# Nanobody design against N-formylglutamate amidohydrolase

Target, N-formylglutamate amidohydrolase from Paracoccaceae: PFHASLAAEIARLVALGRRPALIAVHSFTPVYHGETRRVELGVIHDEDPTLSLAVIEAAQGRGLETRLNEPYSAAGDVTHTIRLHAVPLRLPNTMLEIRNDLIADAPAQKAIAERLAPILTQALRAANALR

Starting nanobody (VHH): DVQLVESGGGLVQAGGSLGLSCAASGTIGSIAYVGWYRQAPGKQREMVATSLSETVLNYADSAKGRFTISRDNAKNTVYLQMNSLKPEDTAVYYCNYFTRDSDGRFHEYWGQGTQVTVSS

The two are predicted to dock like this:
């Protein structure tokens, strides 16, 4: 039902003449196989890196350790939602990986959302200029 | 056709340094980003360093402070200076170019890899 609902909403927006961006949001553990991950926000791209690169640029200087294709990359088959819904329609897309200690409770979730909102807004404006 | 040629790998003692280079030949288009990855035996390929622009650089935790990525866009060449090498840095190192052609399409290229071996 999730993928059918998402596909229906994308189709609705496209029918209205809109070009929606798809931002998949995931999380990852701060420690993996005994190694500490310092990346706080991973930005992963599929075939078209435009929005992902815009996110990285918008994140500069904002105190969030942001890295491209970490902790995962598209080669690891982790971009399924984007590949299914955005890539075939050539929609702007990116996948965000938030280190899950940063979203451990409601105050942390609100704090990270407030940090991400201006980053994503700036990135979407920059990526839209490249349409 | 684009070909990536890595060079600079080899055997070095712990504490030593190596400089890797990767030259792109052919018509490459504009560079979206370039980087270096590595793969040790029995492990997945991992990012070492990427250059999204001359000023926006990403380093893996294991590389930060010891390795420096740089590039020369006029020569279509990317470099990785590796200092204070450790046995754990032993791996095949691959360069990676992500480019955009004149039609606006993106292309990803990988080199064949160069072996770096750090002896204790």
């Amino acid at each position: 039902p999730f993928h059918a609902s998402l596909a229906a909403e994308i189709a609705r927006l496209v029918a209205l003449g809109r070009r929606p961006a798809l931002i998949a949001v995931h999380s990852f553990t701060p420690v993996y196989h005994g190694e500490t991950r310092r990346v706080e926000l991973g930005v992963i791209h599929d075939e078209d890196p435009t929005l992902s690169l815009a996110v990285i640029e918008a994140a500069q200087g904002r105190g969030l350790e942001t890295r491209l294709n970490e902790p995962y990359s598209a080669a690891g088959d982790v971009t399924h939602t984007i590949r299914l819904h955005a890539v075939p329609l050539r929609l702007p897309n990116t996948m965000l990986e938030i280190r899950n200690d940063l979203i451990a409770d409601a105050p942390a979730q609100k704090a990270i959302a407030e940090r991400l909102a201006p980053i994503l807004t700036q990135a979407l404006r920059a990526a839209n200029a490249l349409r | 056709d684009v070909q990536l040629v890595e060079s600079g790998g080899g055997l070095v003692q712990a504490g030593g340094s190596l400089g890797l280079s990767c030259a792109a030949s052919g018509t490459i288009g504009s560079i979206a980003y370039v980087g270096w990855y590595r793969q040790a035996p029995g492990k997945q390929r991992e990012m070492v360093a990427t250059s999204l622009s001359e000023t926006v650089l990403n380093y893996a935790d294991s590389a930060k402070g010891r390795f420096t990525i740089s590039r020369d866009n006029a020569k279509n060449t990317v470099y990785l200076q590796m200092n204070s090498l450790k046995p754990e840095d032993t791996a095949v190192y691959y360069c990676n170019y992500f480019t955009r052609d004149s039609d606006g399409r993106f292309h990803e290229y990988w080199g064949q890899g160069t072996q770096v071996t750090v002896s204790s």

The target site spanned a helical stretch (P49, T50, L53, I56, E57), a strand (T66, R67, L68), helical L130, and loop residues including R38, H45, E47, D48, Q60, N69 and E70. All structures and outcomes here were computed, and none was measured. Numbering is sequential along each chain, without an antibody numbering scheme, and mutations always refer to the binder.

## 1. Y33→R + L52→I

Y33 in CDR1 and L52 in CDR2 had no assignable contacts, because the starting design lacked a reliable pose. With Y33→R + L52→I introduced, predicted affinity fell. The binder still could not be placed with confidence, so no contacts explained the loss. The starting design was kept.

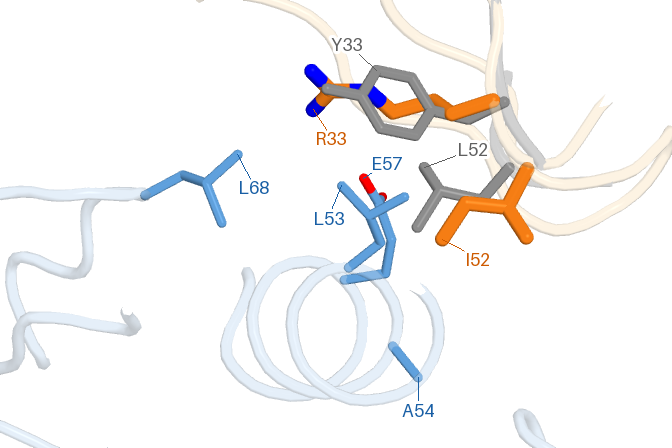
Y33→R + L52→I near target L53, A54, E57 and L68, with the old binder overlaid on the new pose (old side chains gray, new ones orange, target residues blue). Each close-up shows one of several predicted models, with close polar atoms joined by dashes; the text follows the consensus of the predictions, so the two can differ.

## 2. L52→I

The starting design's L52, with no known partners, was mutated alone. The binder with L52→I was predicted to outbind the start by a wide margin and became the best design so far. A defined pose appeared, with I52 against target I56 and L68. Isoleucine branches closer to the backbone than leucine, which probably suited this hydrophobic patch between helix and strand. The result also implicated Y33→R in the previous loss.

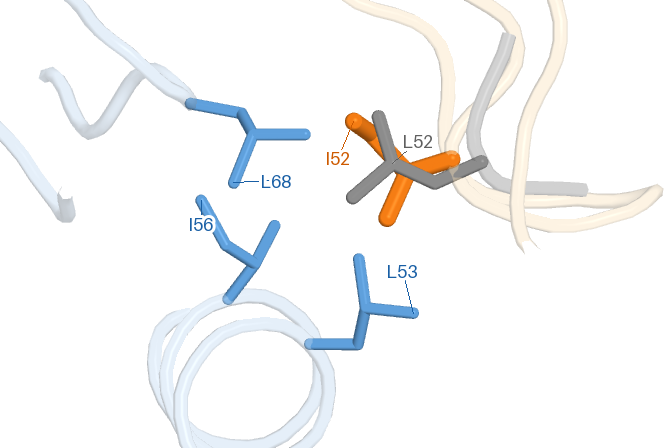
L52→I beside target L53, I56 and L68.

## 3. V56→L + Y59→D

In CDR2, V56 rested on target Q60, while Y59 grazed target R67. Compared with the best design so far, the binder carrying V56→L + Y59→D showed a loss of predicted affinity and was dropped.

Neither new residue held a steady contact, although aspartate could in principle pair with arginine. The pose shifted, bringing binder M47, F98 and F106 against target R67, L53 and T50, respectively. These gains apparently did not offset separating binder Y33 from target H45 and binder I52 from target L68.

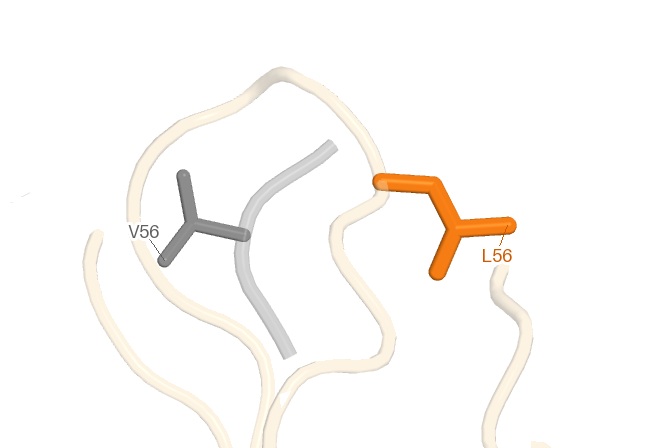
V56→L, with the old binder overlaid on the new pose and no target residue close enough to draw.

## 4. V56→G + N58→D

V56 lay against target Q60, and its CDR2 neighbor N58 packed on target R67 and hydrogen-bonded to the backbone of L68. With V56→G + N58→D, modelled affinity declined, and the pair was discarded.

G56 hardly reached Q60. D58 formed a salt bridge with R67 but lost the backbone bond and sat near the like-charged target E65. As the pose shifted, binder S53 lost its hydrogen bond to target E57, and binder D61 its salt bridge to R67. Lost packing and charge repulsion may both have contributed.

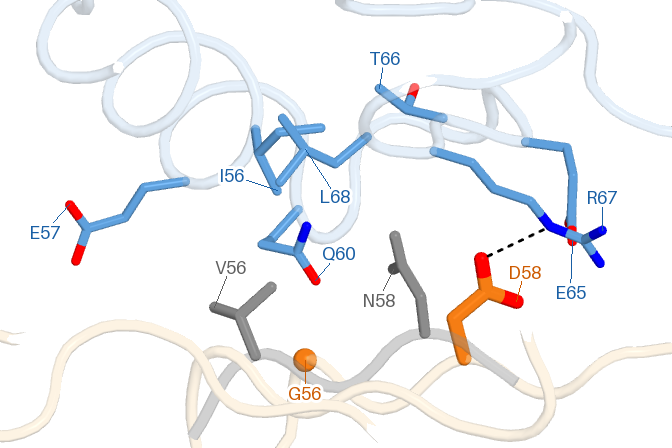
V56→G + N58→D with target I56, E57, Q60, E65, T66, R67 and L68.

## 5. I52→V + N58→S

I52 contacted target I56 and L68, while N58 engaged target R67 and the L68 backbone. The binder with I52→V + N58→S was predicted to fall far short of the best design so far and was set aside. No dependable pose remained. Both side chains became shorter and may have stopped reaching the target, but their effects could not be separated.

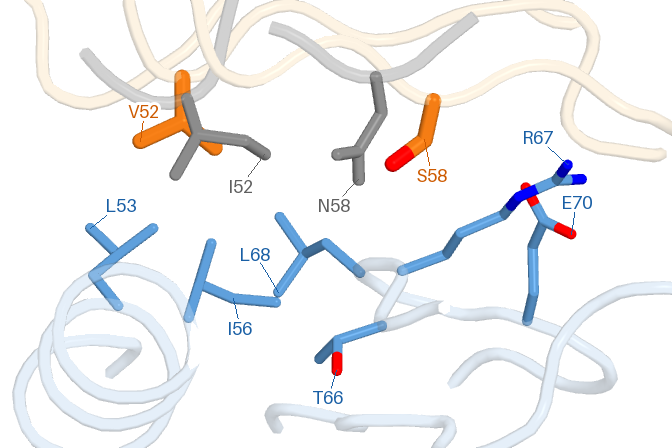
I52→V + N58→S near target L53, I56, T66, R67, L68 and E70.

## 6. A32→L

A32 in CDR1 only brushed target P49 and L53. Relative to the best design so far, the binder carrying A32→L showed a gain in predicted affinity, and the mutation was carried forward with I52. L32 packed against P49, and binder F106 gained contact with target E47. The larger aliphatic side chain probably covered proline surface that alanine had left exposed.

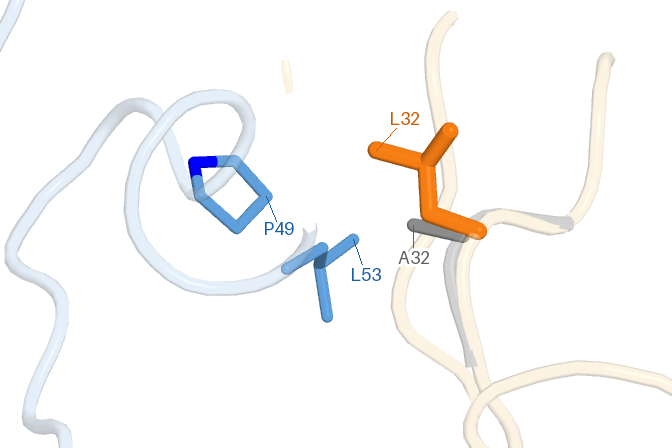
A32→L beside target P49 and L53.

## 7. V56→L + Y59→R

V56 still leaned on target Q60, and Y59 lightly touched target R67. With V56→L + Y59→R introduced, computed affinity fell sharply, so neither was kept. The binder adopted a different pose in which neither residue had a steady partner. Arginine may have been unwelcome near R67, although V56→L, shared with design 3, could also have contributed.

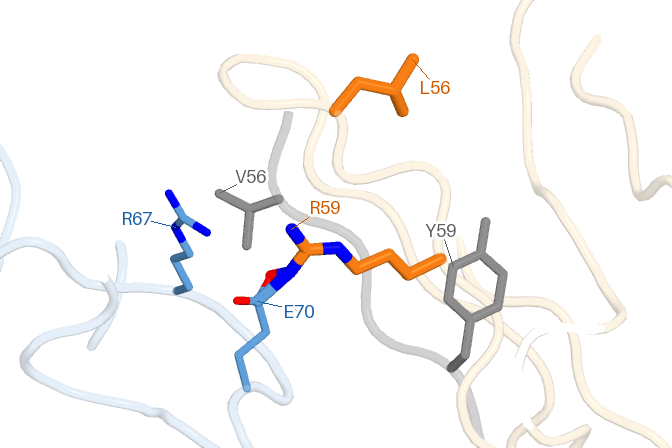
V56→L + Y59→R near target R67 and E70, with the old binder overlaid on the new pose.

## 8. Y59→I + F106→Y

Y59 skimmed target R67, and F106 in CDR3 lay across target E47, D48 and P49. The binder with Y59→I + F106→Y was predicted to underperform the best design so far by a large margin and was dropped.

I59 found no lasting contact, while Y106 settled on target P49, T50, L53 and L130. In the shifted pose, binder F98 reached target L53 and L68, but CDR1 lost its contacts from L32 to target P49 and from Y33 to target H45. The added hydroxyl may have favored this placement, though Y59→I was an equally possible cause.

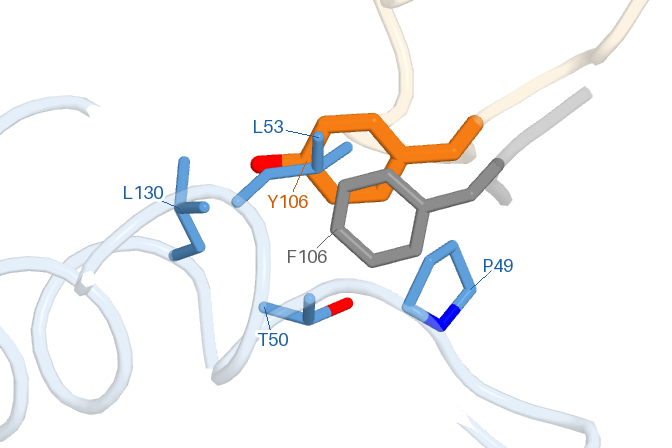
F106→Y with target P49, T50, L53 and L130, the old binder overlaid on the new pose.

## 9. Y33→R

Y33 hydrogen-bonded to target H45 and N69 and packed against H45, L53 and L68. Against the best design so far, the binder carrying Y33→R showed a large loss of predicted affinity, so tyrosine stayed. The pose became uncertain. A flexible, charged side chain was probably a poor replacement for a ring that lay against leucines while presenting a hydroxyl to polar partners.

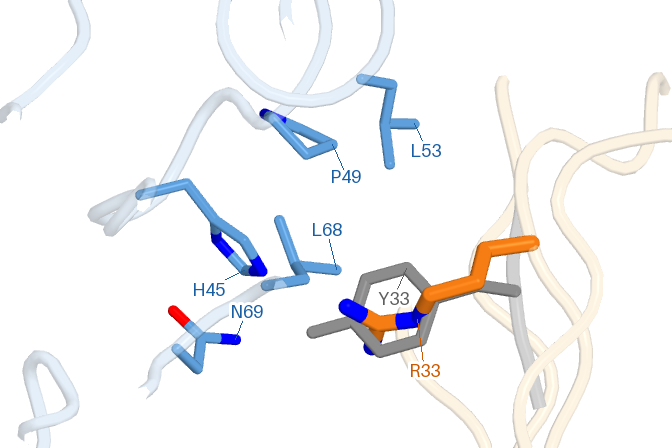
Y33→R near target H45, P49, L53, L68 and N69.

## 10. Y33→N + F98→V

Y33 linked target H45 and N69 with the leucine patch, and F98 in CDR3 rested on target H45 and P49. With Y33→N + F98→V, predicted affinity dropped steeply, and the pair was rejected. The binder had no reliable placement. Removing both rings around H45 probably left too little packing, though neither mutation was tested alone.

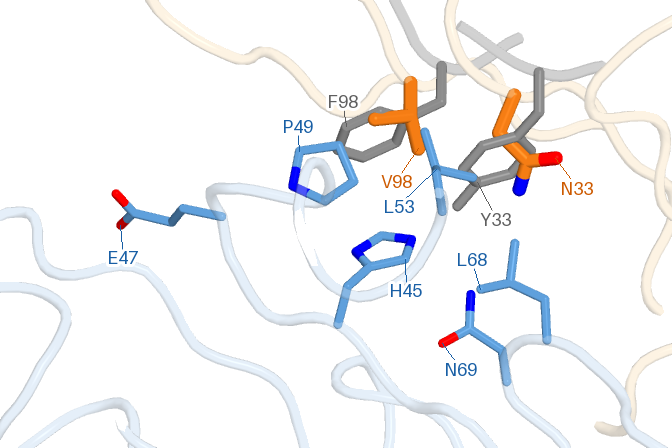
Y33→N + F98→V near target H45, E47, P49, L53, L68 and N69.

## 11. I52→R + F98→V

I52 sat on target I56 and L68, and F98 on target H45 and P49. The binder with I52→R + F98→V was expected to bind far more weakly than the best design so far and was discarded. No pose could be trusted. Placing a charge on the hydrophobic patch was a plausible cause, but an effect of F98→V could not be excluded.

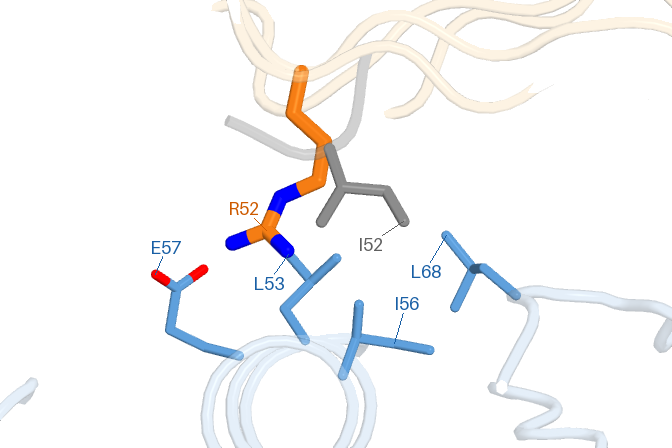
I52→R near target L53, I56, E57 and L68.

## 12. Y33→L + Y59→K

Y33 contacted target H45, L53, L68 and N69, while Y59 just reached target R67. Compared with the best design so far, the binder carrying Y33→L + Y59→K showed a large loss of modelled affinity and was not retained. It lacked a defined pose. Leucine could not supply tyrosine's hydrogen bonds, and lysine might have been repelled by R67; either could have mattered.

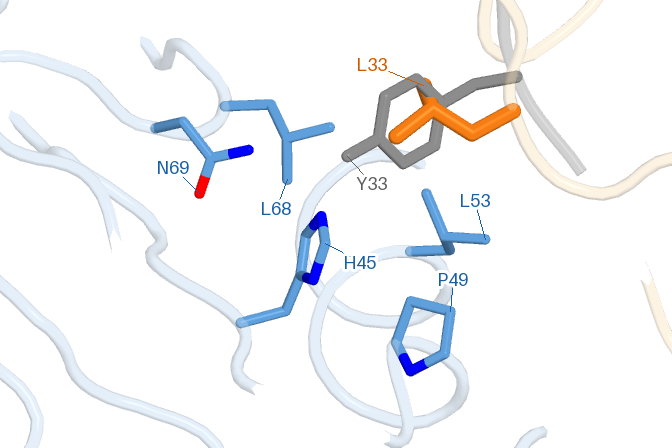
Y33→L near target H45, P49, L53, L68 and N69.

## 13. Y59→W

Y59 made only glancing contact with target R67. With Y59→W introduced, predicted affinity fell a long way, and tyrosine was kept. W59 had no steady partner, binder Y33 left target L53, and binder S53 lost its bond to target E57. The contacts at position 59 did not explain so large a loss; the bulkier ring may have disturbed how CDR2 sat.

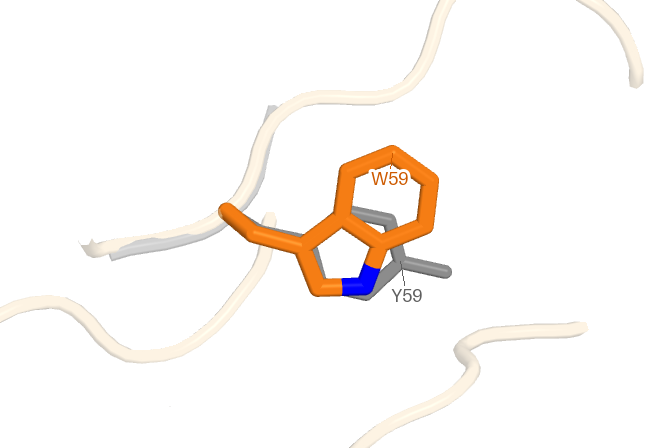
Y59→W, with the old binder overlaid on the new pose and no target residue near enough to draw.

## 14. N58→Q + F98→N

N58 packed on target R67 and bonded to the L68 backbone, while F98 covered target H45 and P49. The binder with N58→Q + F98→N was predicted to outbind the best design so far, and both mutations joined L32 and I52.

Q58 kept the asparagine's contacts and added packing on L68, whereas N98 scarcely touched H45. Binder Y33 reached target P49, and binder Y59 formed a backbone hydrogen bond with target R67. Binder M47 left target E70, binder D61 lost its R67 salt bridge, and binder R105 approached the like-charged target R90. A longer amide may have fitted the strand better, or a smaller residue 98 may have made room for Y33. Neither mutation could be credited alone.

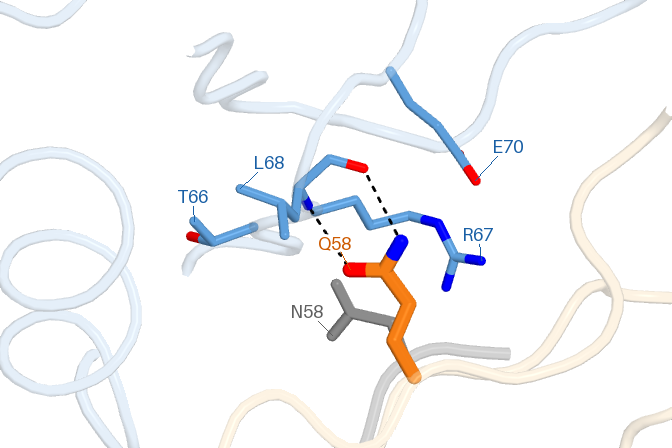
N58→Q beside target T66, R67, L68 and E70.

## 15. L32→F + Y33→W

L32 packed on target P49, while Y33 lay against target H45, P49, L53 and L68 and hydrogen-bonded to H45 and N69. Relative to the best design so far, the binder carrying L32→F + Y33→W showed a large loss of predicted affinity and was dropped.

F32 added contact with L53, and W33 kept tyrosine's packing partners but not its hydrogen bonds. Binder Y59 also lost its backbone bond to target R67. Extra aromatic surface apparently could not replace these polar contacts, and the larger rings may have crowded the site.

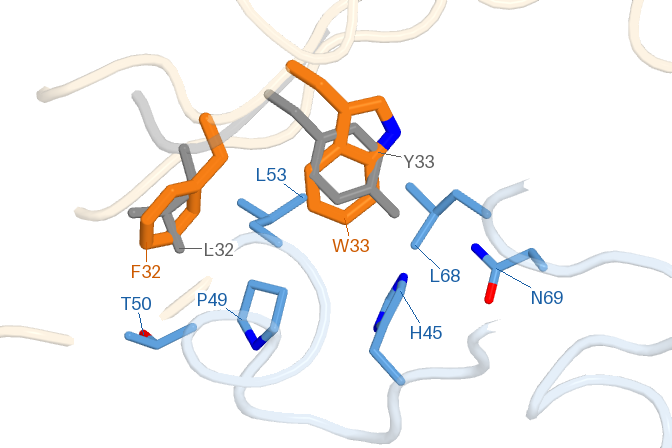
L32→F + Y33→W with target H45, P49, T50, L53, L68 and N69.

## 16. Y33→S

Y33 still spanned target H45, P49, L53, L68 and N69. With Y33→S introduced, computed affinity fell, and the mutation was not kept. S33 touched only L53. Binder I52 gained contact with L53 and binder D61 paired with target R67, but Y59's backbone bond was lost. Serine's hydroxyl was probably held too close to the backbone to reach H45 and N69.

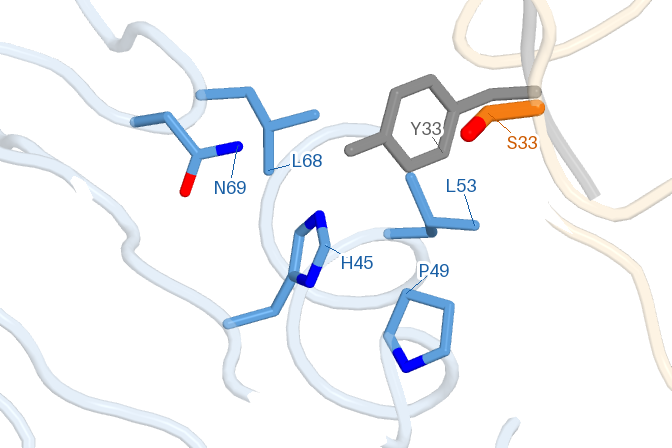
Y33→S near target H45, P49, L53, L68 and N69.

## The best design and what the target favors

Design 14, carrying A32→L + L52→I + N58→Q + F98→N, was the best overall. It had a confidently modelled interface and far higher predicted affinity than the start.

Final sequence: DVQLVESGGGLVQAGGSLGLSCAASGTIGSILYVGWYRQAPGKQREMVATSISETVLQYADSAKGRFTISRDNAKNTVYLQMNSLKPEDTAVYYCNYNTRDSDGRFHEYWGQGTQVTVSS

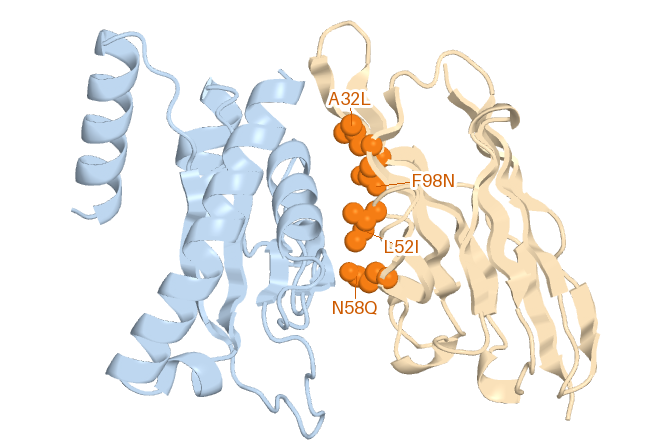
The final complex, with the target pale blue, the binder pale orange and side chains that differ from the start as orange spheres.

The predictions favored a hydrophobic center bordered by hydrogen bonds. Binder position 52 suited isoleucine, against target I56 and L68, and position 32 suited leucine, against target P49. Position 33 called for tyrosine, whose ring covered nonpolar surface while it bonded to target H45 and N69. An amide at 58 engaged the target strand, with glutamine favored in combination with N98, so a ring at 98 was dispensable in that setting.

Around this center, binder S53 bonded to target E57, V56 rested on Q60, the Y59 backbone bonded to R67, framework D61 paired with R38, and F106 covered E47, D48 and P49. The closeness of binder R105 to target R90 remained an untested possible weakness.

The predictions argued against replacing Y33, or Y59 despite its modest side-chain contact. Designs that altered V56 or F106, put a charge at 52 or 58, or shortened both of those side chains also fared worse, though each carried paired mutations. Above all, the predictions disfavored gaining packing or a salt bridge at the cost of the hydrogen bonds to target H45, N69 and the strand.